# Editing an antibody Fv against PilT

The target was the bacterial twitching motility protein PilT: MILLDTHTWVWWLTHPEKVSLSAQQTIKQATKEGEVGISAISCWEVAMLVAKGRLGFSVDVEAWVEKALSLGEMKLLELTPQIAIRATRLPGDFHGDPADRFLISTAMTHGIVLVTKDEAIHKYPHCRSIW

The starting Fv, with heavy (HC) and light (LC) chains each numbered sequentially: VH: QVQLQQSGAELVKPGASVKLSCTPSGFTSTGYVTQWVKQRPEQGLEWIGRILLIDDATKYDPKFQGKATITADTSSNTAYLQLSSLTSEDTAVYYCASETLADIFLGDSLYWGQGTTVTVSS VL: DIEMTQSPSSLGVSVGEKVTMSCKSSQNLLSKYFNLSSLAWYQQKPGQSPKLLIYWASYRASGVPDRFTGTGSGTDFTLTISSVKAEDLAVYYCQQSLNGPRTFGAGTKLELK

All complex structures and binding effects here were computed, not measured.

## HC p.Asp103Glu, p.Leu106Lys; LC p.Leu36Ile

In CDR-H3, HC Asp103 grazed the target's Phe57 and Ser58, and HC Leu106 had no stable partner. LC Leu36, in CDR-L1, touched Ala63 (residues without HC or LC are the target's).

The predicted effect was negative, leaving the start as the incumbent. LC Ile36 added Glu66, but framework LC Tyr55 lost Val59 and neither new charge found a salt bridge. The contacts gave no clear cause.

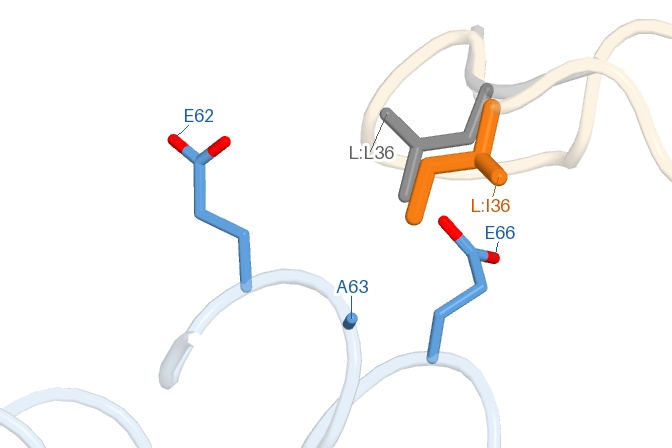
LC p.Leu36Ile near Glu62, Ala63 and Glu66, with the old side chain gray, the new orange and target residues blue. The close-ups each come from a single predicted structure, whose polar contacts are dashed; only those that persist from model to model count as bonds in the text.

## HC p.Leu52Gln; LC p.Lys32Arg, p.Tyr33Ser

HC Leu52, in CDR-H2, brushed Leu71. LC Lys32 and LC Tyr33 made backbone hydrogen bonds to Glu66, and the tyrosine lay against Glu66, Leu69 and Leu76.

The calculation strongly disfavored this variant. It could not be placed reliably, perhaps because serine cannot cover the leucines as a ring does.

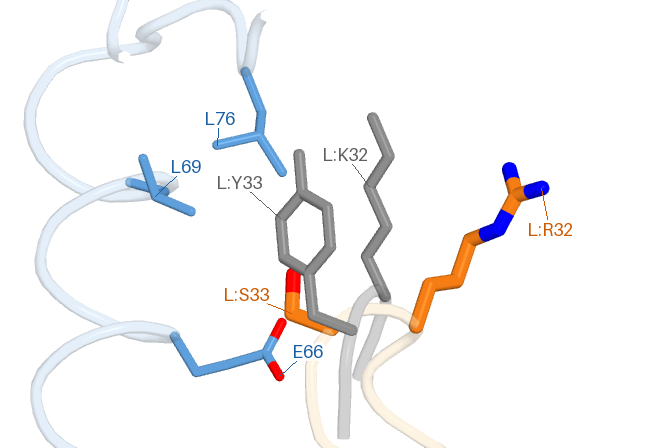
LC p.Tyr33Ser and p.Lys32Arg, overlaid on the earlier pose, near Glu66, Leu69 and Leu76.

## HC p.Leu52Phe, p.Ile104Gln, p.Leu106Val

HC Leu52 and HC Ile104 only skimmed Leu71 and Ser58, respectively; HC Leu106 was unengaged.

This was a better predicted binder and became the incumbent. HC Phe52 settled against Leu71 and HC Ile54 gained Leu13, while HC Gln104 grazed Gly56 and HC Val106 stayed free. Fuller hydrophobic contact plausibly helped, though no edit was isolated.

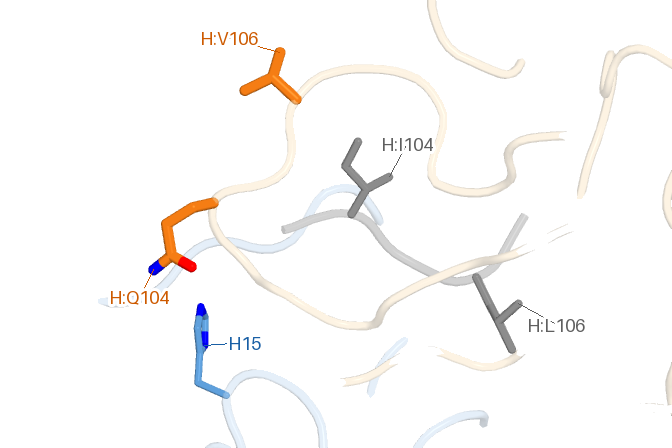
HC p.Ile104Gln and p.Leu106Val, with the old binder overlaid on the new pose and His15 drawn.

## HC p.Ser29Thr, p.Asp55Ala, p.Ala57Val

HC Ser29, in CDR-H1, bonded to the Thr14 backbone and touched His15. In CDR-H2, HC Asp55 brushed Lys28 and Thr31, and HC Ala57 reached nothing consistently.

The calculation favored these edits, and they were carried forward. HC Ala55 met Thr31, HC Val57 met Thr31, Lys32 and Glu73, and HC Phe52 shifted from Leu71 to Gly72. Nonpolar contact around Thr31 apparently outweighed the disengagement of HC Thr29.

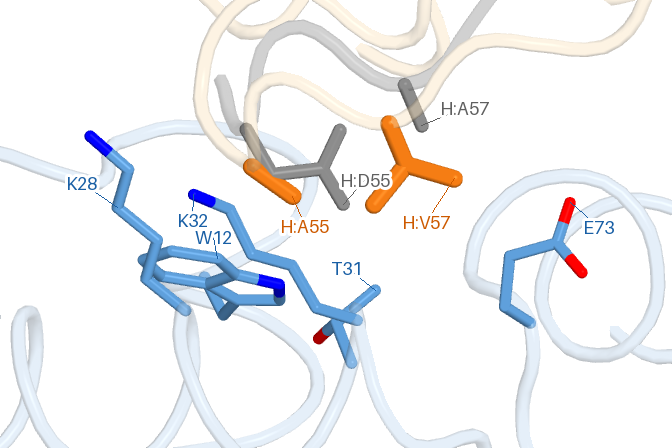
HC p.Asp55Ala and p.Ala57Val near Lys28, Thr31, Lys32 and Glu73.

## HC p.Thr30Asn, p.Gly31Ser; LC p.Lys32Gln, p.Ser97Phe

HC Thr30 and HC Gly31 skimmed Pro16, the glycine also Leu13. LC Lys32 had its backbone bond to Glu66; LC Ser97, in CDR-L3, had no partner.

The predicted effect was positive, making this the incumbent. HC Ser31 hydrogen-bonded to the Trp12 and Leu13 backbones and nestled against Leu13 and Pro16, while LC Tyr33 gained a bond to the Leu76 backbone. The other new residues made little or no contact, so the serine's small hydroxyl was the likeliest contributor.

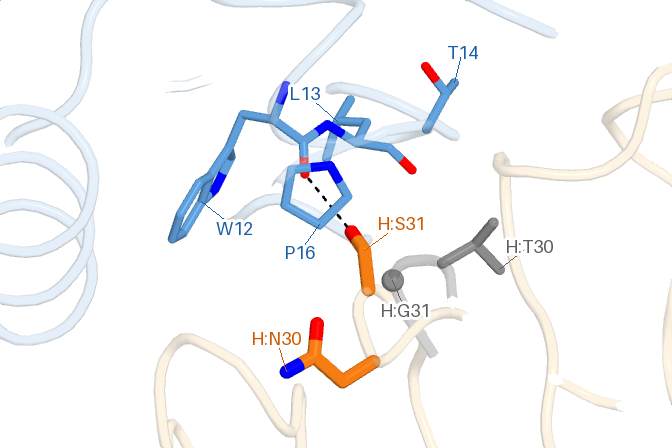
HC p.Gly31Ser and p.Thr30Asn near Trp12, Leu13 and Pro16.

## HC p.Arg50Lys, p.Ile54Tyr, p.Asp108Met; LC p.Tyr33Phe

HC Arg50 bonded to the Ser70 backbone and formed a salt bridge with Glu73. HC Ile54 touched Trp12 and Pro16, HC Asp108 grazed Ser58 and Lys67, and LC Tyr33 held Glu66, Leu69 and Leu76.

The variant was expected to reduce affinity sharply. HC Tyr54 and LC Phe33 preserved the packing, but the Leu76 hydrogen bond vanished and HC Lys50 disengaged. Charge alone seemingly could not replace arginine's reach and hydrogen bonding.

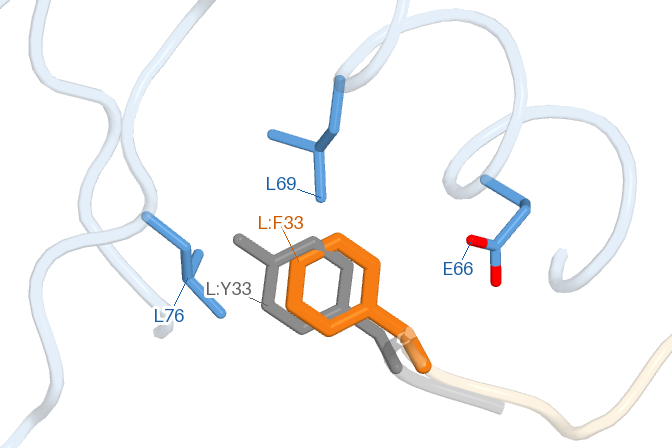
LC p.Tyr33Phe beside Glu66, Leu69 and Leu76.

## HC p.Phe105Ser; LC p.Asn99Ser, p.Arg102Tyr

HC Phe105 and LC Asn99 lacked stable partners, and LC Arg102 brushed Ser70.

Predicted binding was essentially unchanged, and the incumbent stayed. HC Gln104 gained a backbone bond with Ser58 and LC Leu36 lost Glu62, but the edited residues remained peripheral, probably explaining the tolerance.

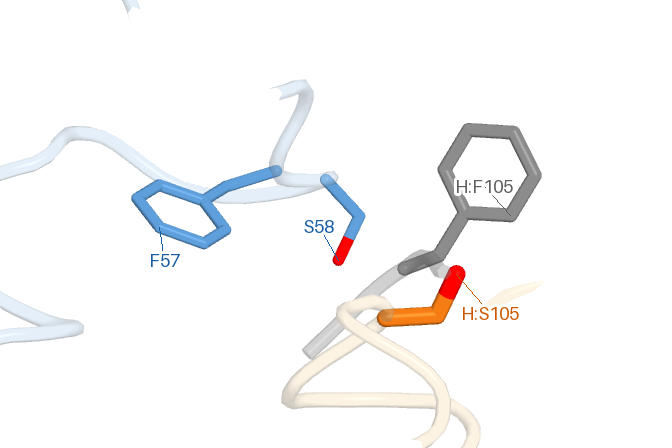
HC p.Phe105Ser near Phe57 and Ser58.

## HC p.Ala55Tyr, p.Phe105Tyr, p.Val106Asn

HC Ala55 touched Thr31 and HC Phe105 was free. In this incumbent, HC Val106 contacted Phe57 and made a backbone bond to Ser58.

The result was a poorer predicted binder. HC Tyr55 hydrogen-bonded to Trp12 and the Gly72 backbone, yet HC Phe52 and HC Val57 lost Thr31, and HC Asn106 merely grazed Ser58. The bulky tyrosine may have displaced its neighbors.

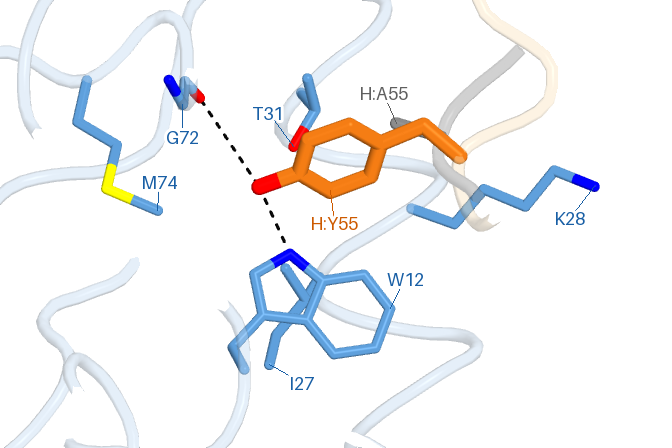
HC p.Ala55Tyr among Trp12, Thr31 and Gly72.

## HC p.Ser31Leu, p.Leu101Asp, p.Asp108Glu; LC p.Leu36Gln

HC Ser31 bonded to Trp12 and Leu13, and HC Leu101 sat among Leu13, Trp64, Lys67, Ala68 and Leu71. HC Asp108 skimmed Ser58 and Lys67; LC Leu36 touched Glu62 and Ala63.

The predicted effect was strongly negative. HC Glu108 gained a salt bridge with Lys67, but HC Leu31 disengaged and HC Asp101 only brushed Thr14. A carboxylate presumably could not occupy that largely hydrophobic site.

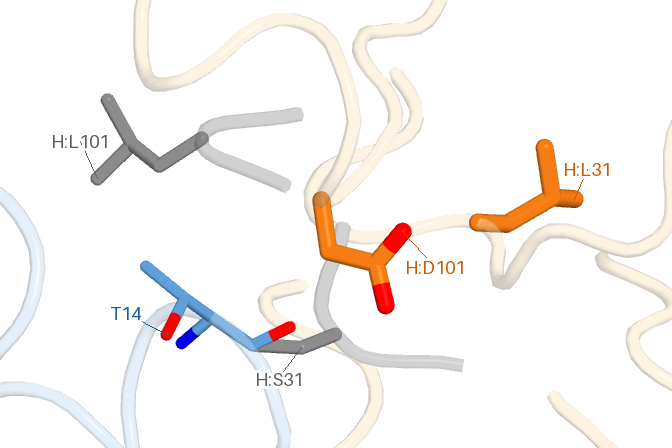
HC p.Leu101Asp and p.Ser31Leu near Thr14, with the old binder overlaid on the new pose.

## HC p.Ala55Ile; LC p.Tyr33Phe, p.Phe34His

HC Ala55 met Thr31, LC Tyr33 spanned Glu66 to Leu76, and LC Phe34 covered Glu62, Val65 and Glu66, with a backbone bond to the last.

This variant was heavily disfavored by the calculation. No dependable complex emerged; losing the hydroxyl while making the adjacent ring more polar may have loosened CDR-L1.

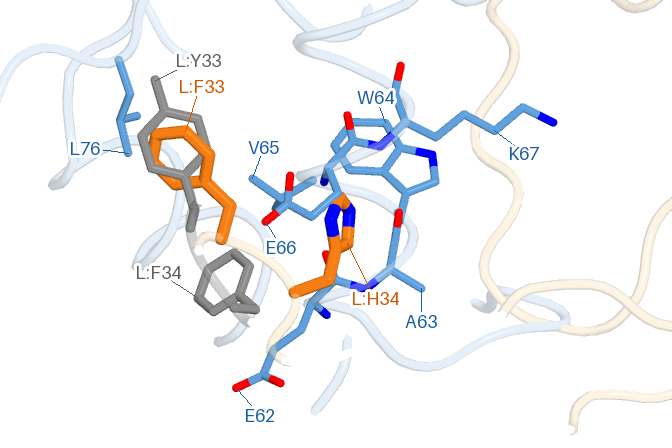
LC p.Tyr33Phe and p.Phe34His, overlaid on the earlier pose, near Glu62, Val65, Glu66 and Leu76.

## HC p.Phe52Gly; LC p.Tyr33Gly, p.Tyr59Trp

HC Phe52 contacted Thr31 and Gly72, LC Tyr33 covered Leu69 and Leu76, and LC Tyr59, in CDR-L2, touched Val59.

A far poorer predicted binder resulted. Its placement was uncertain, but the glycines probably removed packing surface and loosened their loops.

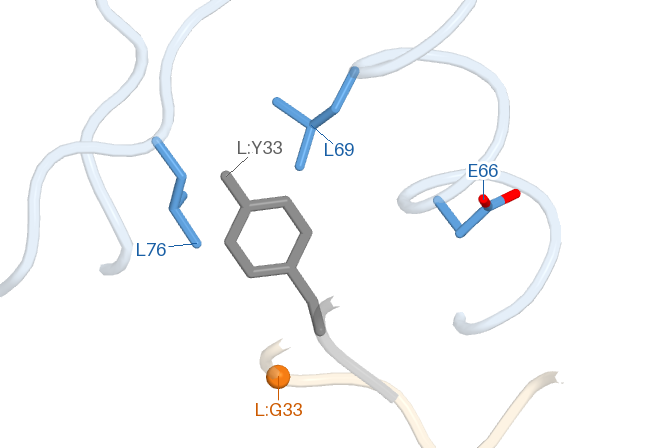
LC p.Tyr33Gly near Glu66, Leu69 and Leu76.

## HC p.Ser31Asp, p.Ile54Ser; LC p.Tyr33Phe

HC Ser31 and HC Ile54 shared the Trp12 and Pro16 patch, while LC Tyr33 bonded to the Leu76 backbone.

These edits were expected to reduce affinity greatly. The model found no convincing arrangement. Aspartate and phenylalanine lack the hydroxyls that can donate to backbone carbonyls, a plausible cause.

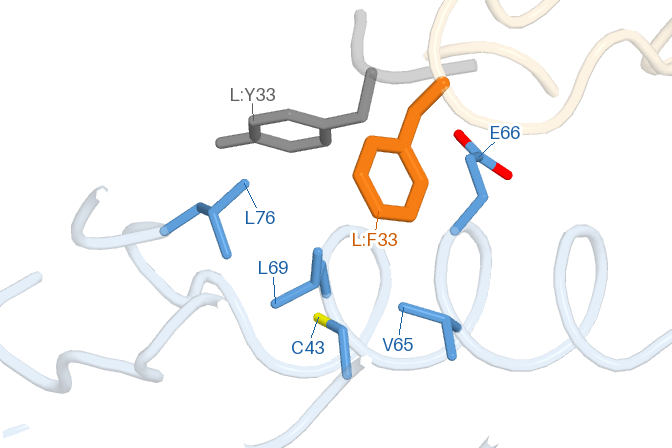
LC p.Tyr33Phe near Val65, Glu66, Leu69 and Leu76.

## HC p.Arg50Tyr, p.Ala55Thr, p.Thr100Lys; LC p.Tyr33Met

HC Arg50 held Ser70 and Glu73, HC Ala55 touched Thr31, HC Thr100 grazed Lys67, and LC Tyr33 reached Leu69 and Leu76.

The calculation strongly disfavored the combination. HC Thr55 kept Thr31 and LC Met33 met Val65 and Leu69, but Leu76 was lost and HC Tyr50 only skimmed Leu71. Forfeiting polar anchors on both chains likely mattered.

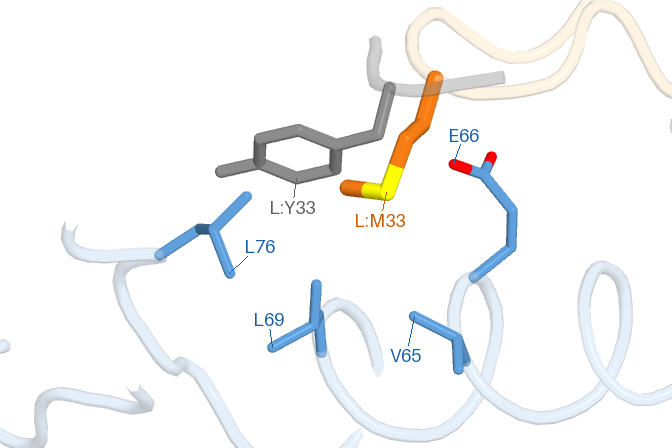
LC p.Tyr33Met near Val65, Glu66, Leu69 and Leu76.

## HC p.Ser31Gly, p.Thr100Asp; LC p.Tyr33Ser

HC Ser31 bonded to Trp12 and Leu13, HC Thr100 brushed Lys67, and LC Tyr33 lay across Glu66, Leu69 and Leu76.

Here the predicted effect was severely negative. HC Gly31 lost the hydrogen bonds, and HC Asp100 did not pair with Lys67. LC Ser33 bonded to Glu66 but left both leucines, suggesting that a hydroxyl without the ring was insufficient.

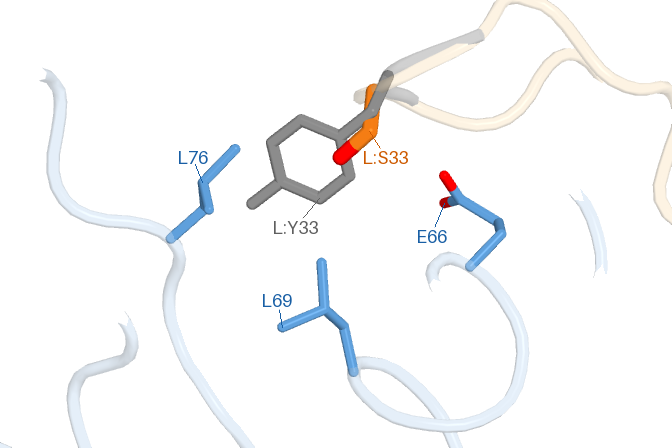
LC p.Tyr33Ser beside Glu66, Leu69 and Leu76.

## HC p.Ser31Asp, p.Asp56Glu, p.Val106Ile; LC p.Ser31Asp

HC Ser31 held the Trp12 and Leu13 backbones, HC Asp56 grazed Lys28 and Lys32, HC Val106 met Phe57 and Ser58, and LC Ser31 hydrogen-bonded to Glu66.

The variant was a much poorer predicted binder. It had no trustworthy docking, possibly because the new carboxylates would face backbone carbonyls and the like-charged Glu66.

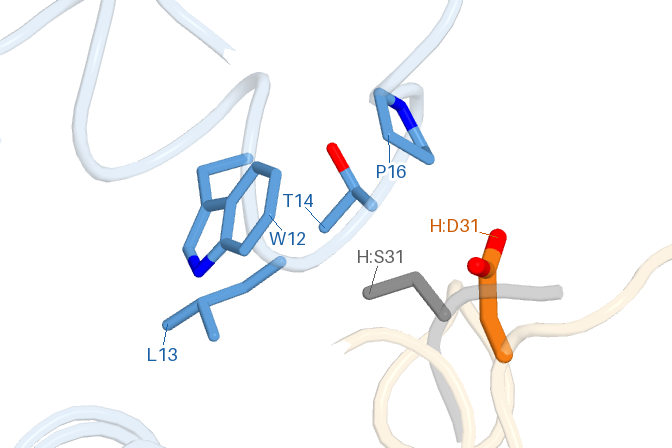
HC p.Ser31Asp near Trp12, Leu13, Thr14 and Pro16.

## HC p.Phe52Asp; LC p.Tyr33Thr, p.Phe34Tyr

HC Phe52 lay against Thr31 and Gly72, while LC Tyr33 and LC Phe34 flanked Glu66.

A large reduction in affinity was expected. The binding geometry was unresolved, though small polar residues presumably could not replace the rings at HC 52 and LC 33.

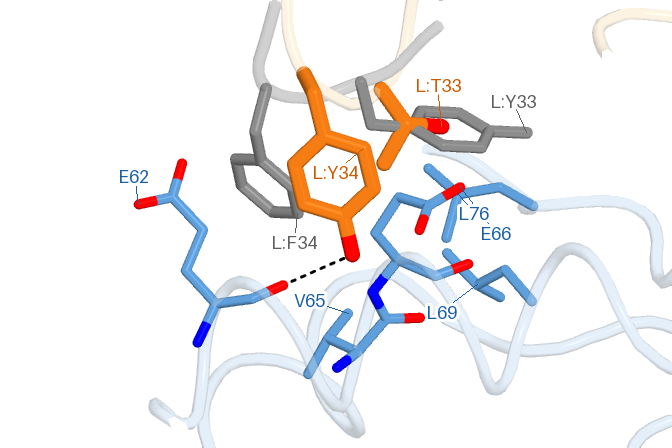
LC p.Phe34Tyr and p.Tyr33Thr near Glu62, Val65, Glu66, Leu69 and Leu76.

## The final design and what PilT wants

The best design was a far better predicted binder than the start, with a confidently modelled interface. It carried HC p.Ser29Thr, p.Thr30Asn, p.Gly31Ser, p.Leu52Phe, p.Asp55Ala, p.Ala57Val, p.Ile104Gln and p.Leu106Val, plus LC p.Lys32Gln and p.Ser97Phe.

Its sequence was: VH: QVQLQQSGAELVKPGASVKLSCTPSGFTTNSYVTQWVKQRPEQGLEWIGRIFLIADVTKYDPKFQGKATITADTSSNTAYLQLSSLTSEDTAVYYCASETLADQFVGDSLYWGQGTTVTVSS VL: DIEMTQSPSSLGVSVGEKVTMSCKSSQNLLSQYFNLSSLAWYQQKPGQSPKLLIYWASYRASGVPDRFTGTGSGTDFTLTISSVKAEDLAVYYCQQFLNGPRTFGAGTKLELK

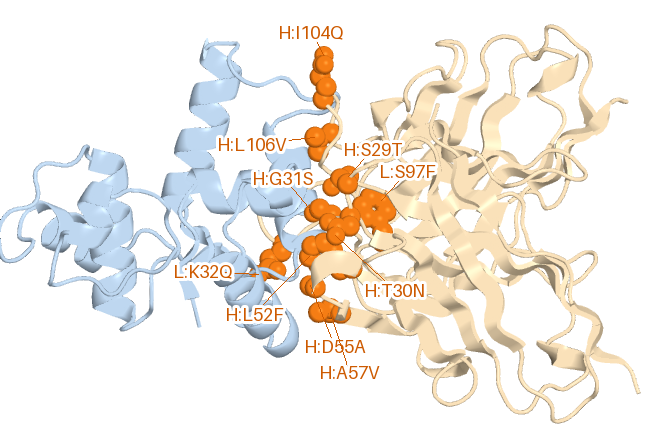
The final complex, with the target pale blue, the binder pale orange and side chains differing from the start as orange spheres.

The predictions favored aromatic LC Tyr33 and LC Phe34 on the helix around Glu66, with LC Ser31 bonding to that glutamate. Every variant replacing LC Tyr33 fared far worse, although other edits always accompanied it. On the heavy chain, they favored hydrophobic HC Leu101 among Leu13, Trp64 and Leu71, the small hydroxyl of HC Ser31 at the Trp12 and Leu13 backbones, and nonpolar HC Phe52, HC Ala55 and HC Val57 around Thr31. Complementary charges completed the model: HC Arg50 and HC Lys59 with Glu73, and HC Glu99 with Lys67.

The calculation disfavored variants that put acids at either chain's position 31 or at HC 101, enlarged HC 55, or removed the arginine or the contacting rings.